# Designing a nanobody against a bacterial ribonuclease HI family protein

The target is a bacterial ribonuclease HI family protein.

Target sequence: MHADGASRGNPGEAGGGAVISDSQGRTLKELKVYLGMASNNVAEYRAAILALEKALEMGAKRVNLFLDSELVVRQLRGEYRVREPHLKSLHQKAREVLNRFSQYSILRIPREENRRADQLANEAIDQKIKD

Starting nanobody, numbered sequentially along the chain: EVQLLESGGGLVQPGGSLRLSCAASGRTSNIYSMAWFRQAPGKERELVSEIFRGESPDYADSVKGRFTISRDNSKNTLYLQMNSLKPEDTAVYYCNAPDRQGGTPVAYWGQGTLVTVSS

Here is the predicted structure of the unmutated complex.
Amino acid sequence: MHADGASRGNPGEAGGGAVISDSQGRTLKELKVYLGMASNNVAEYRAAILALEKALEMGAKRVNLFLDSELVVRQLRGEYRVREPHLKSLHQKAREVLNRFSQYSILRIPREENRRADQLANEAIDQKIKD
Amino acid sequence: EVQLLESGGGLVQPGGSLRLSCAASGRTSNIYSMAWFRQAPGKERELVSEIFRGESPDYADSVKGRFTISRDNSKNTLYLQMNSLKPEDTAVYYCNAPDRQGGTPVAYWGQGTLVTVSS
């Protein structure tokens, strides 16, 4: 599965997008959510948590999560320390959800390979703004 | 589809060396990174080292200075030179490469190769 957060400013109007797919790359579920005012890093974390929680709801035991934010990937892998308090709480939540899988991996992808998740995140923002 | 085959694992004494290989075959044209992960019994799978497109190699702190990752693009083969091995390095080592299926990222993993560092 892959996820992305979008923010129109840092902080700004934010959205989360995610694509849950099977091992053959077939799309099982697309998710989008308006996140309100958030920083880029908060949006990315919240999009990741959304995807992970949905995958658990769908009965997944093993997950590969693709993200294009190097900071968030390294923090979720335990490679970088999380210092900011609201990121720390999101990081803790994400780790709690991850521990419910029998196996997981956090994988980095180039931004150009994460286009659908980015599109979903921006659609969530655009739909909210248009009224 | 990409297929990954690891080799080079084995039993070695502390302070010894091993060289792991991961041969990638199949449709490899869009590989943007290759990585080594490892998993010891009862522990989470952790990144050991990664080569990401356009960037210098990256290493877990626990292996910096002892392990060297390299890639032979002409053979689509990833190597991990492991020197000064410690008992804490005992794990199954997995090769990982991402791919695309219908525009969706997927992860391919090798079967793993066991490295045991013991007296």

All structures and outcomes here are computed rather than measured, so real binding may differ.

## Step 1: Y32F

Q: How does the Y32F variant compare with the starting design in affinity?

A: It is predicted to outperform it and becomes the running best. In CDR1, Y32 lies against target I109, P110 and E113. Phenylalanine keeps the first two contacts, and binder R53 gains a salt bridge to target E113. A ring without a hydroxyl may better suit this largely nonpolar patch.

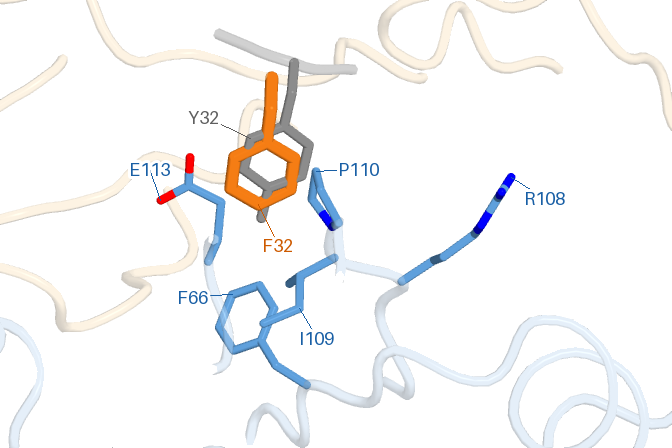
Y32F beside target F66, R108, I109, P110 and E113, with the old side chain gray, the new one orange and target residues blue. Only one of the repeated predictions is pictured each time, with dashes for its possible hydrogen bonds; the text follows the consensus of the predictions, so the two can differ.

## Step 2: F52Y/A107L

Q: Would F52Y/A107L be preferred over the running best for engaging the target?

A: No, the running best is predicted to bind far better. Beforehand, F52 in CDR2 rests on target R108, I109 and P110, and A107 in CDR3 on target N64 and F66. The variant cannot be placed reliably, so its contacts offer no explanation.

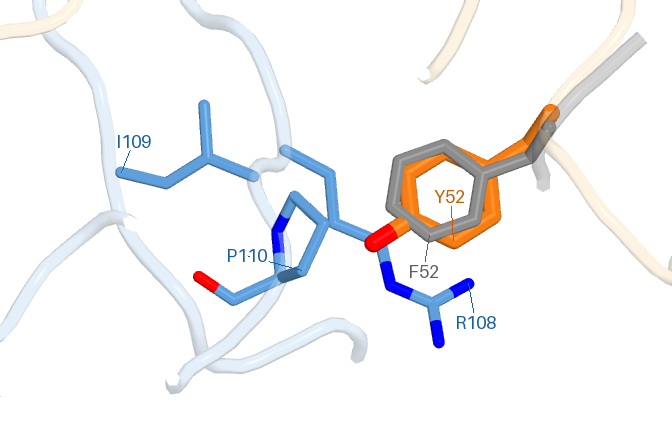
F52Y with target R108, I109 and P110.

## Step 3: G103K/P105A

Q: If G103K/P105A is made, is the result a stronger or weaker binder?

A: Stronger, by prediction, and both CDR3 mutations carry forward. P105 touches target H2, F66 and I109, whereas alanine keeps only F66. G103 grazes target E113, and lysine only brushes target H2, E113 and R116. Elsewhere, binder F32 gains target F66 and binder R53 gains target P110. Removing proline may let the loops settle differently, but neither mutation can be credited alone.

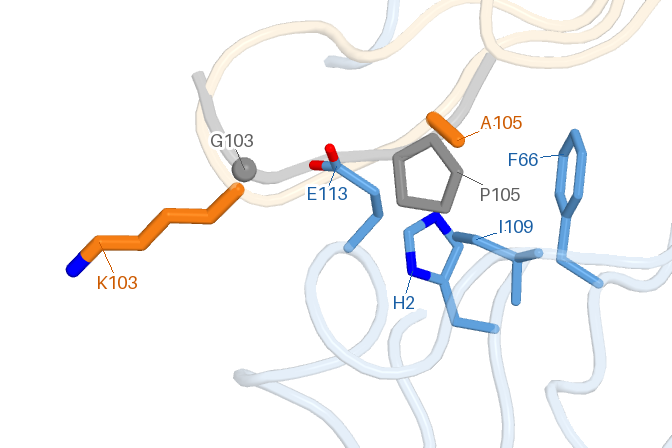
G103K/P105A near target H2, F66, I109 and E113.

## Step 4: F52Y

Q: Does the F52Y variant bind less or more avidly than the running best?

A: Far less avidly, as modelled, so F52 stays. Tyrosine holds target R108 and P110 but loses I109. Binder R53 loses its salt bridge to target E113, although binder T104 gains target H2. The added hydroxyl may fit poorly here, which could also have contributed in step 2.

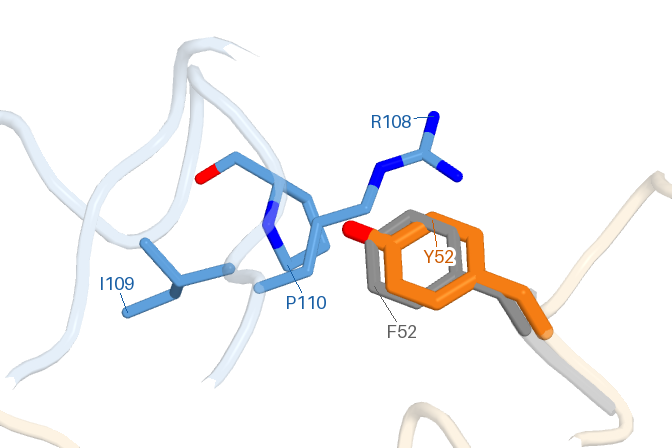
F52Y beside target R108, I109 and P110.

## Step 5: T104L

Q: Does T104L make the nanobody less effective at binding?

A: No, it is predicted to be more effective, and L104 is kept. In CDR3, threonine hydrogen-bonds to the backbone of target G25. Leucine gives up that bond and lies against H2 and V19 on the target's strands. Covering this surface with a larger nonpolar side chain seems worth the trade.

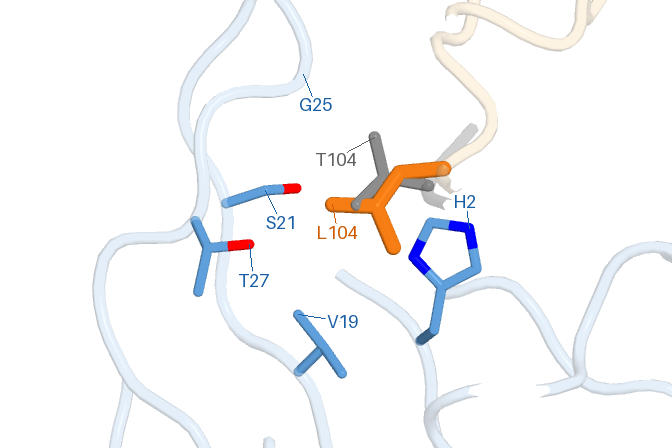
T104L among target H2, V19, S21, G25 and T27.

## Step 6: E50L/F52D/L104M/V106I

Q: Any binding penalty from E50L/F52D/L104M/V106I?

A: Yes, a large predicted penalty, and the set is dropped. In the running best, F52 and L104 sit against the target, while E50 skims target R77 and R108, and V106 skims target S23 to G25 and F66. No dependable arrangement emerges for the variant. Replacing the F52 ring with a small charged group is a plausible cause, but is not isolated.

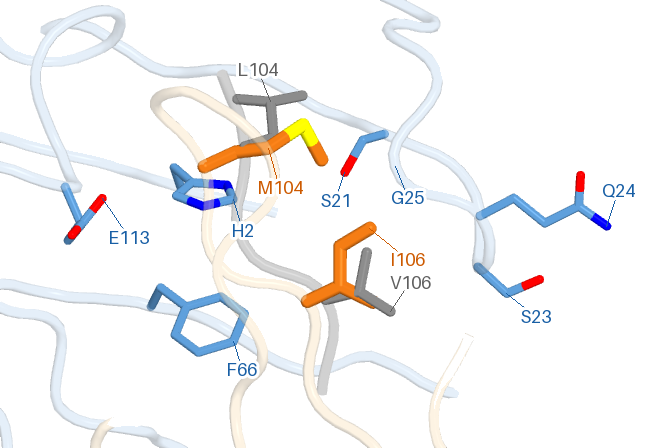
L104M/V106I laid onto the earlier design's pose, with target H2, S21, S23, Q24, G25, F66 and E113.

## Step 7: F52H

Q: How does F52H compare with the running best in affinity?

A: It falls far short in the prediction and is set aside. Histidine retains target R108 but not I109 or P110, and binder R53 loses its salt bridges to target E112 and E113. A new bridge from binder E50 to target R77 does not compensate. In this background, the smaller, more polar ring probably sacrifices too much nonpolar contact.

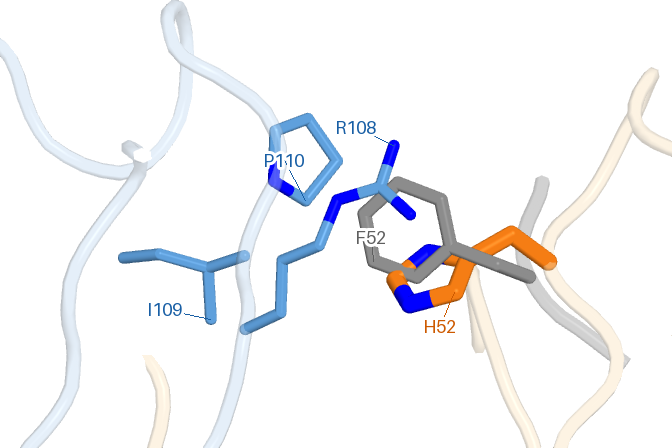
F52H with target R108, I109 and P110.

## Step 8: F32Y

Q: Would F32Y be preferred over the running best?

A: No, the running best is expected to bind better and keeps F32. Tyrosine still touches target I109 and P110 and adds a hydrogen bond to the backbone of target R108, but binder R53 loses its bridge to target E113. This mirrors step 1 and shows that an extra hydrogen bond need not improve a design.

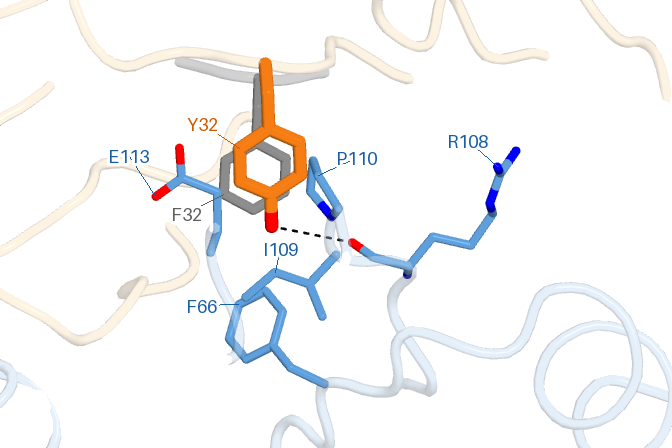
F32Y near target F66, R108, I109, P110 and E113.

## Step 9: F32L/F52D/R53V/A107F

Q: Does F32L/F52D/R53V/A107F give a stronger or weaker binder?

A: Much weaker, as computed, and nothing carries forward. The mutations remove the rings resting on target I109 and P110 and the arginine paired with target E112 and E113. They also add bulk where alanine meets target N64 and F66. With no trustworthy model of the complex, the cause remains open.

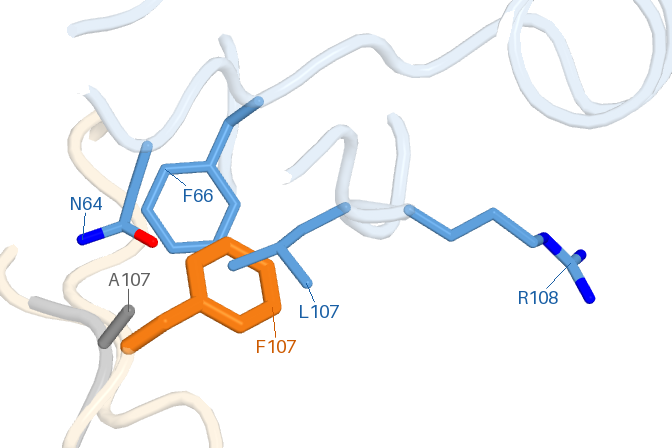
A107F laid onto the earlier design's pose, with target N64, F66, L107 and R108.

## Step 10: D58Y

Q: Does the D58Y variant bind less or more avidly?

A: Less avidly, by prediction, so D58 remains. This CDR2 aspartate forms a salt bridge with R74 on a target helix. Tyrosine instead leans on R74, while binder L47 gains target E79. The charge pair appears more valuable than the packing that replaces it.

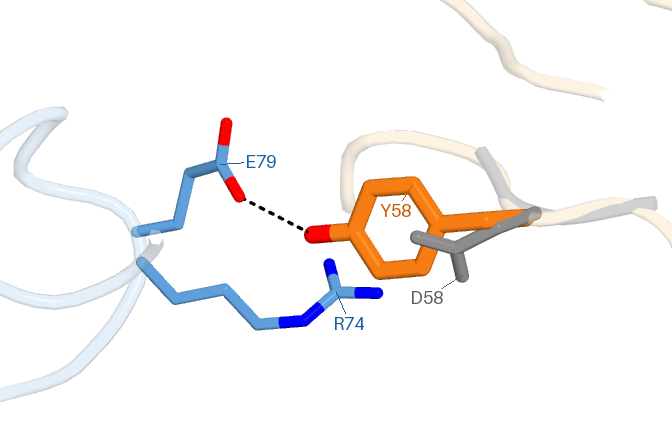
D58Y beside target R74 and E79.

## Step 11: A105S

Q: Does A105S make binding less effective?

A: Yes, it is modelled as less effective, and A105 stays. Both residues touch target F66 and hydrogen-bond through their backbone to target H2, so the contacts do not explain the difference. There may be a cost to placing a hydroxyl against a nonpolar ring.

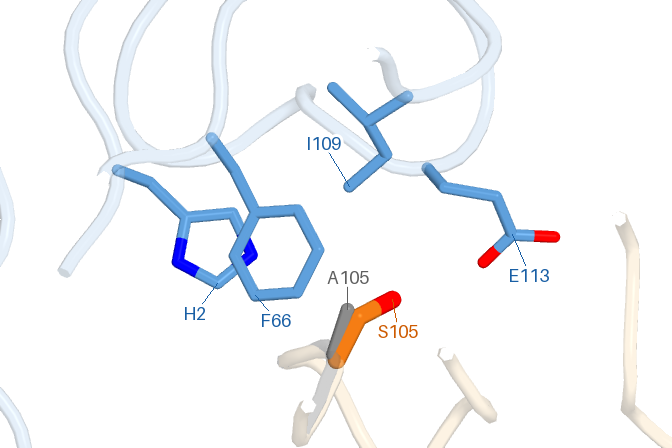
A105S with target H2, F66, I109 and E113.

## Step 12: L104G/V106I

Q: Any binding penalty from L104G/V106I?

A: Yes, a penalty is predicted, and the pair is dropped. Glycine loses leucine's hold on target H2 and V19, and binder A105 loses its backbone hydrogen bond to H2. I106 settles onto target Q24 and G25, which valine only grazes. Given step 5, losing leucine is the likelier cause, though the mutations are not separated here.

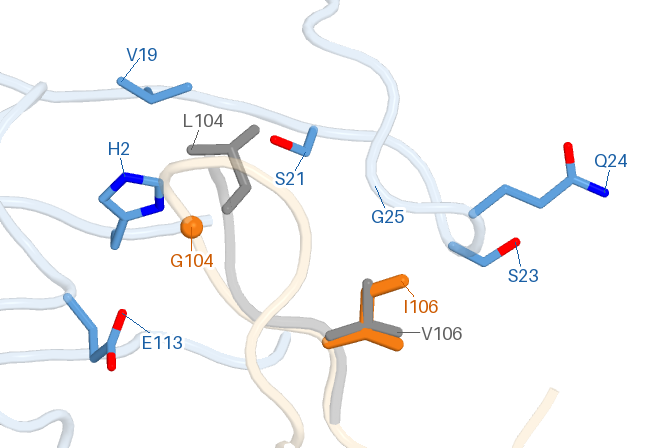
L104G/V106I among target H2, V19, S21, S23, Q24, G25 and E113.

## Step 13: A105W

Q: How does A105W compare with the running best in affinity?

A: Its predicted affinity falls far short, so alanine is retained. Tryptophan keeps alanine's contacts, spreads over target H2, I109, P110 and E113, and hydrogen-bonds to the E113 backbone. However, binder F32 loses target I109, and binder R53 loses its bridges to target E112 and E113. The bulky ring seems to gain contacts by displacing its neighbours.

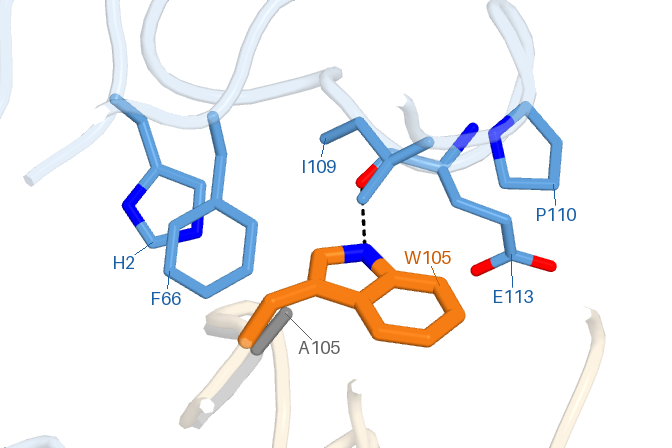
A105W near target H2, F66, I109, P110 and E113.

## Step 14: S33A/F52H/P98I/Q101R

Q: Would S33A/F52H/P98I/Q101R be preferred over the running best?

A: Yes, it is predicted to bind better, and all four carry forward. In CDR3, P98 touches only target F66, whereas isoleucine also reaches L107 and I109. Binder position 33 makes no lasting contact either way, and position 101 goes from none to brushing target Q24.

As in step 7, H52 keeps only target R108, and binder R53 loses its salt bridges. This time, binder E50 pairs with target R108 and binder L47 meets target R77. I98 may replace the nonpolar contact that histidine gives up, but no variant isolates it. A mutation that hurts alone can still belong to a favorable combination.

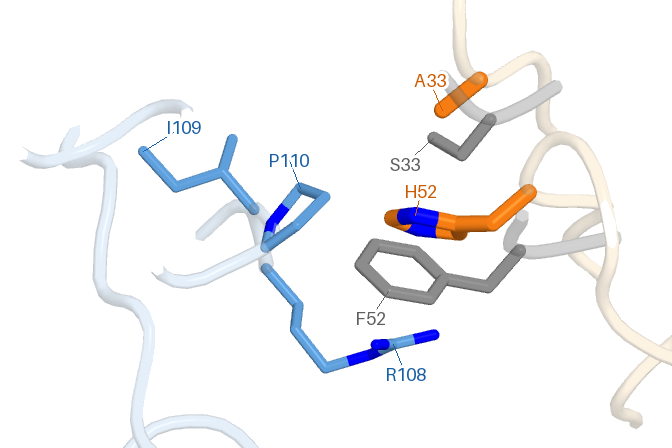
S33A/F52H with target R108, I109 and P110.

## Step 15: G102R/K103G

Q: Does G102R/K103G give a stronger or weaker binder?

A: Neither; predicted binding is comparable, and the running best stands. G102 has no stable contact, while arginine hydrogen-bonds to the backbone of target Q24 and lies against target R26. Repulsion between the arginines may cancel that gain. Binder position 103 just grazes target E113 either way.

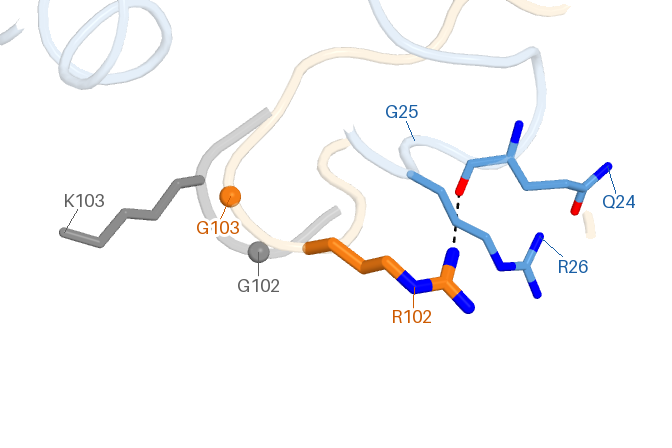
G102R/K103G beside target Q24, G25 and R26.

## The final design and what the target wants

The overall best comes from step 14. It carries Y32F/S33A/F52H/P98I/Q101R/G103K/T104L/P105A and is predicted to bind far better than the start, with a confidently modelled interface.

Final sequence: EVQLLESGGGLVQPGGSLRLSCAASGRTSNIFAMAWFRQAPGKERELVSEIHRGESPDYADSVKGRFTISRDNSKNTLYLQMNSLKPEDTAVYYCNAIDRRGKLAVAYWGQGTLVTVSS

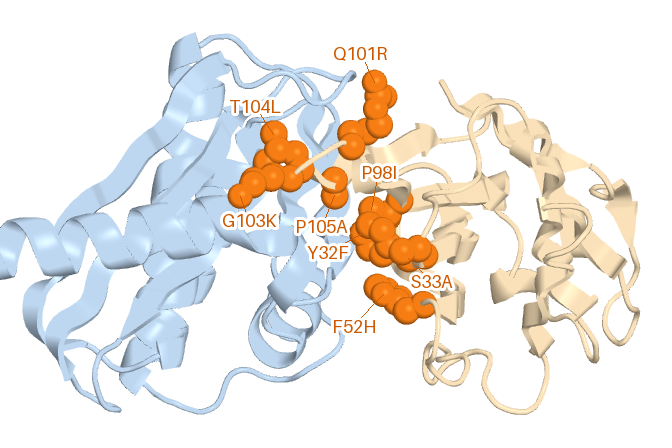
The whole final complex, with the target pale blue, the binder pale orange and side chains that differ from the start as orange spheres.

The predictions favor nonpolar coverage of target F66, L107, I109 and P110. On the binder, this means phenylalanine at 32, a small alanine at 105 and, within the final combination, isoleucine at 98. Leucine at 104 extends the coverage to target H2 and V19. Binder F37, A107 and W109 contact the target's strands in both the starting and final designs.

Complementary charges surround this patch. Aspartate is favored over tyrosine at binder position 58, opposite target R74. The final model also pairs binder E50 and E55 with target R108, binder E44 with target R95, and binder R100 with target E113, though these are not tested individually.

The predictions disfavor adding a hydroxyl at binder positions 32, 52 or 105, placing tryptophan at 105, and probably stripping the side chain from 104. At 52, they favor phenylalanine over either single replacement tried, and accept histidine only alongside the other mutations of step 14.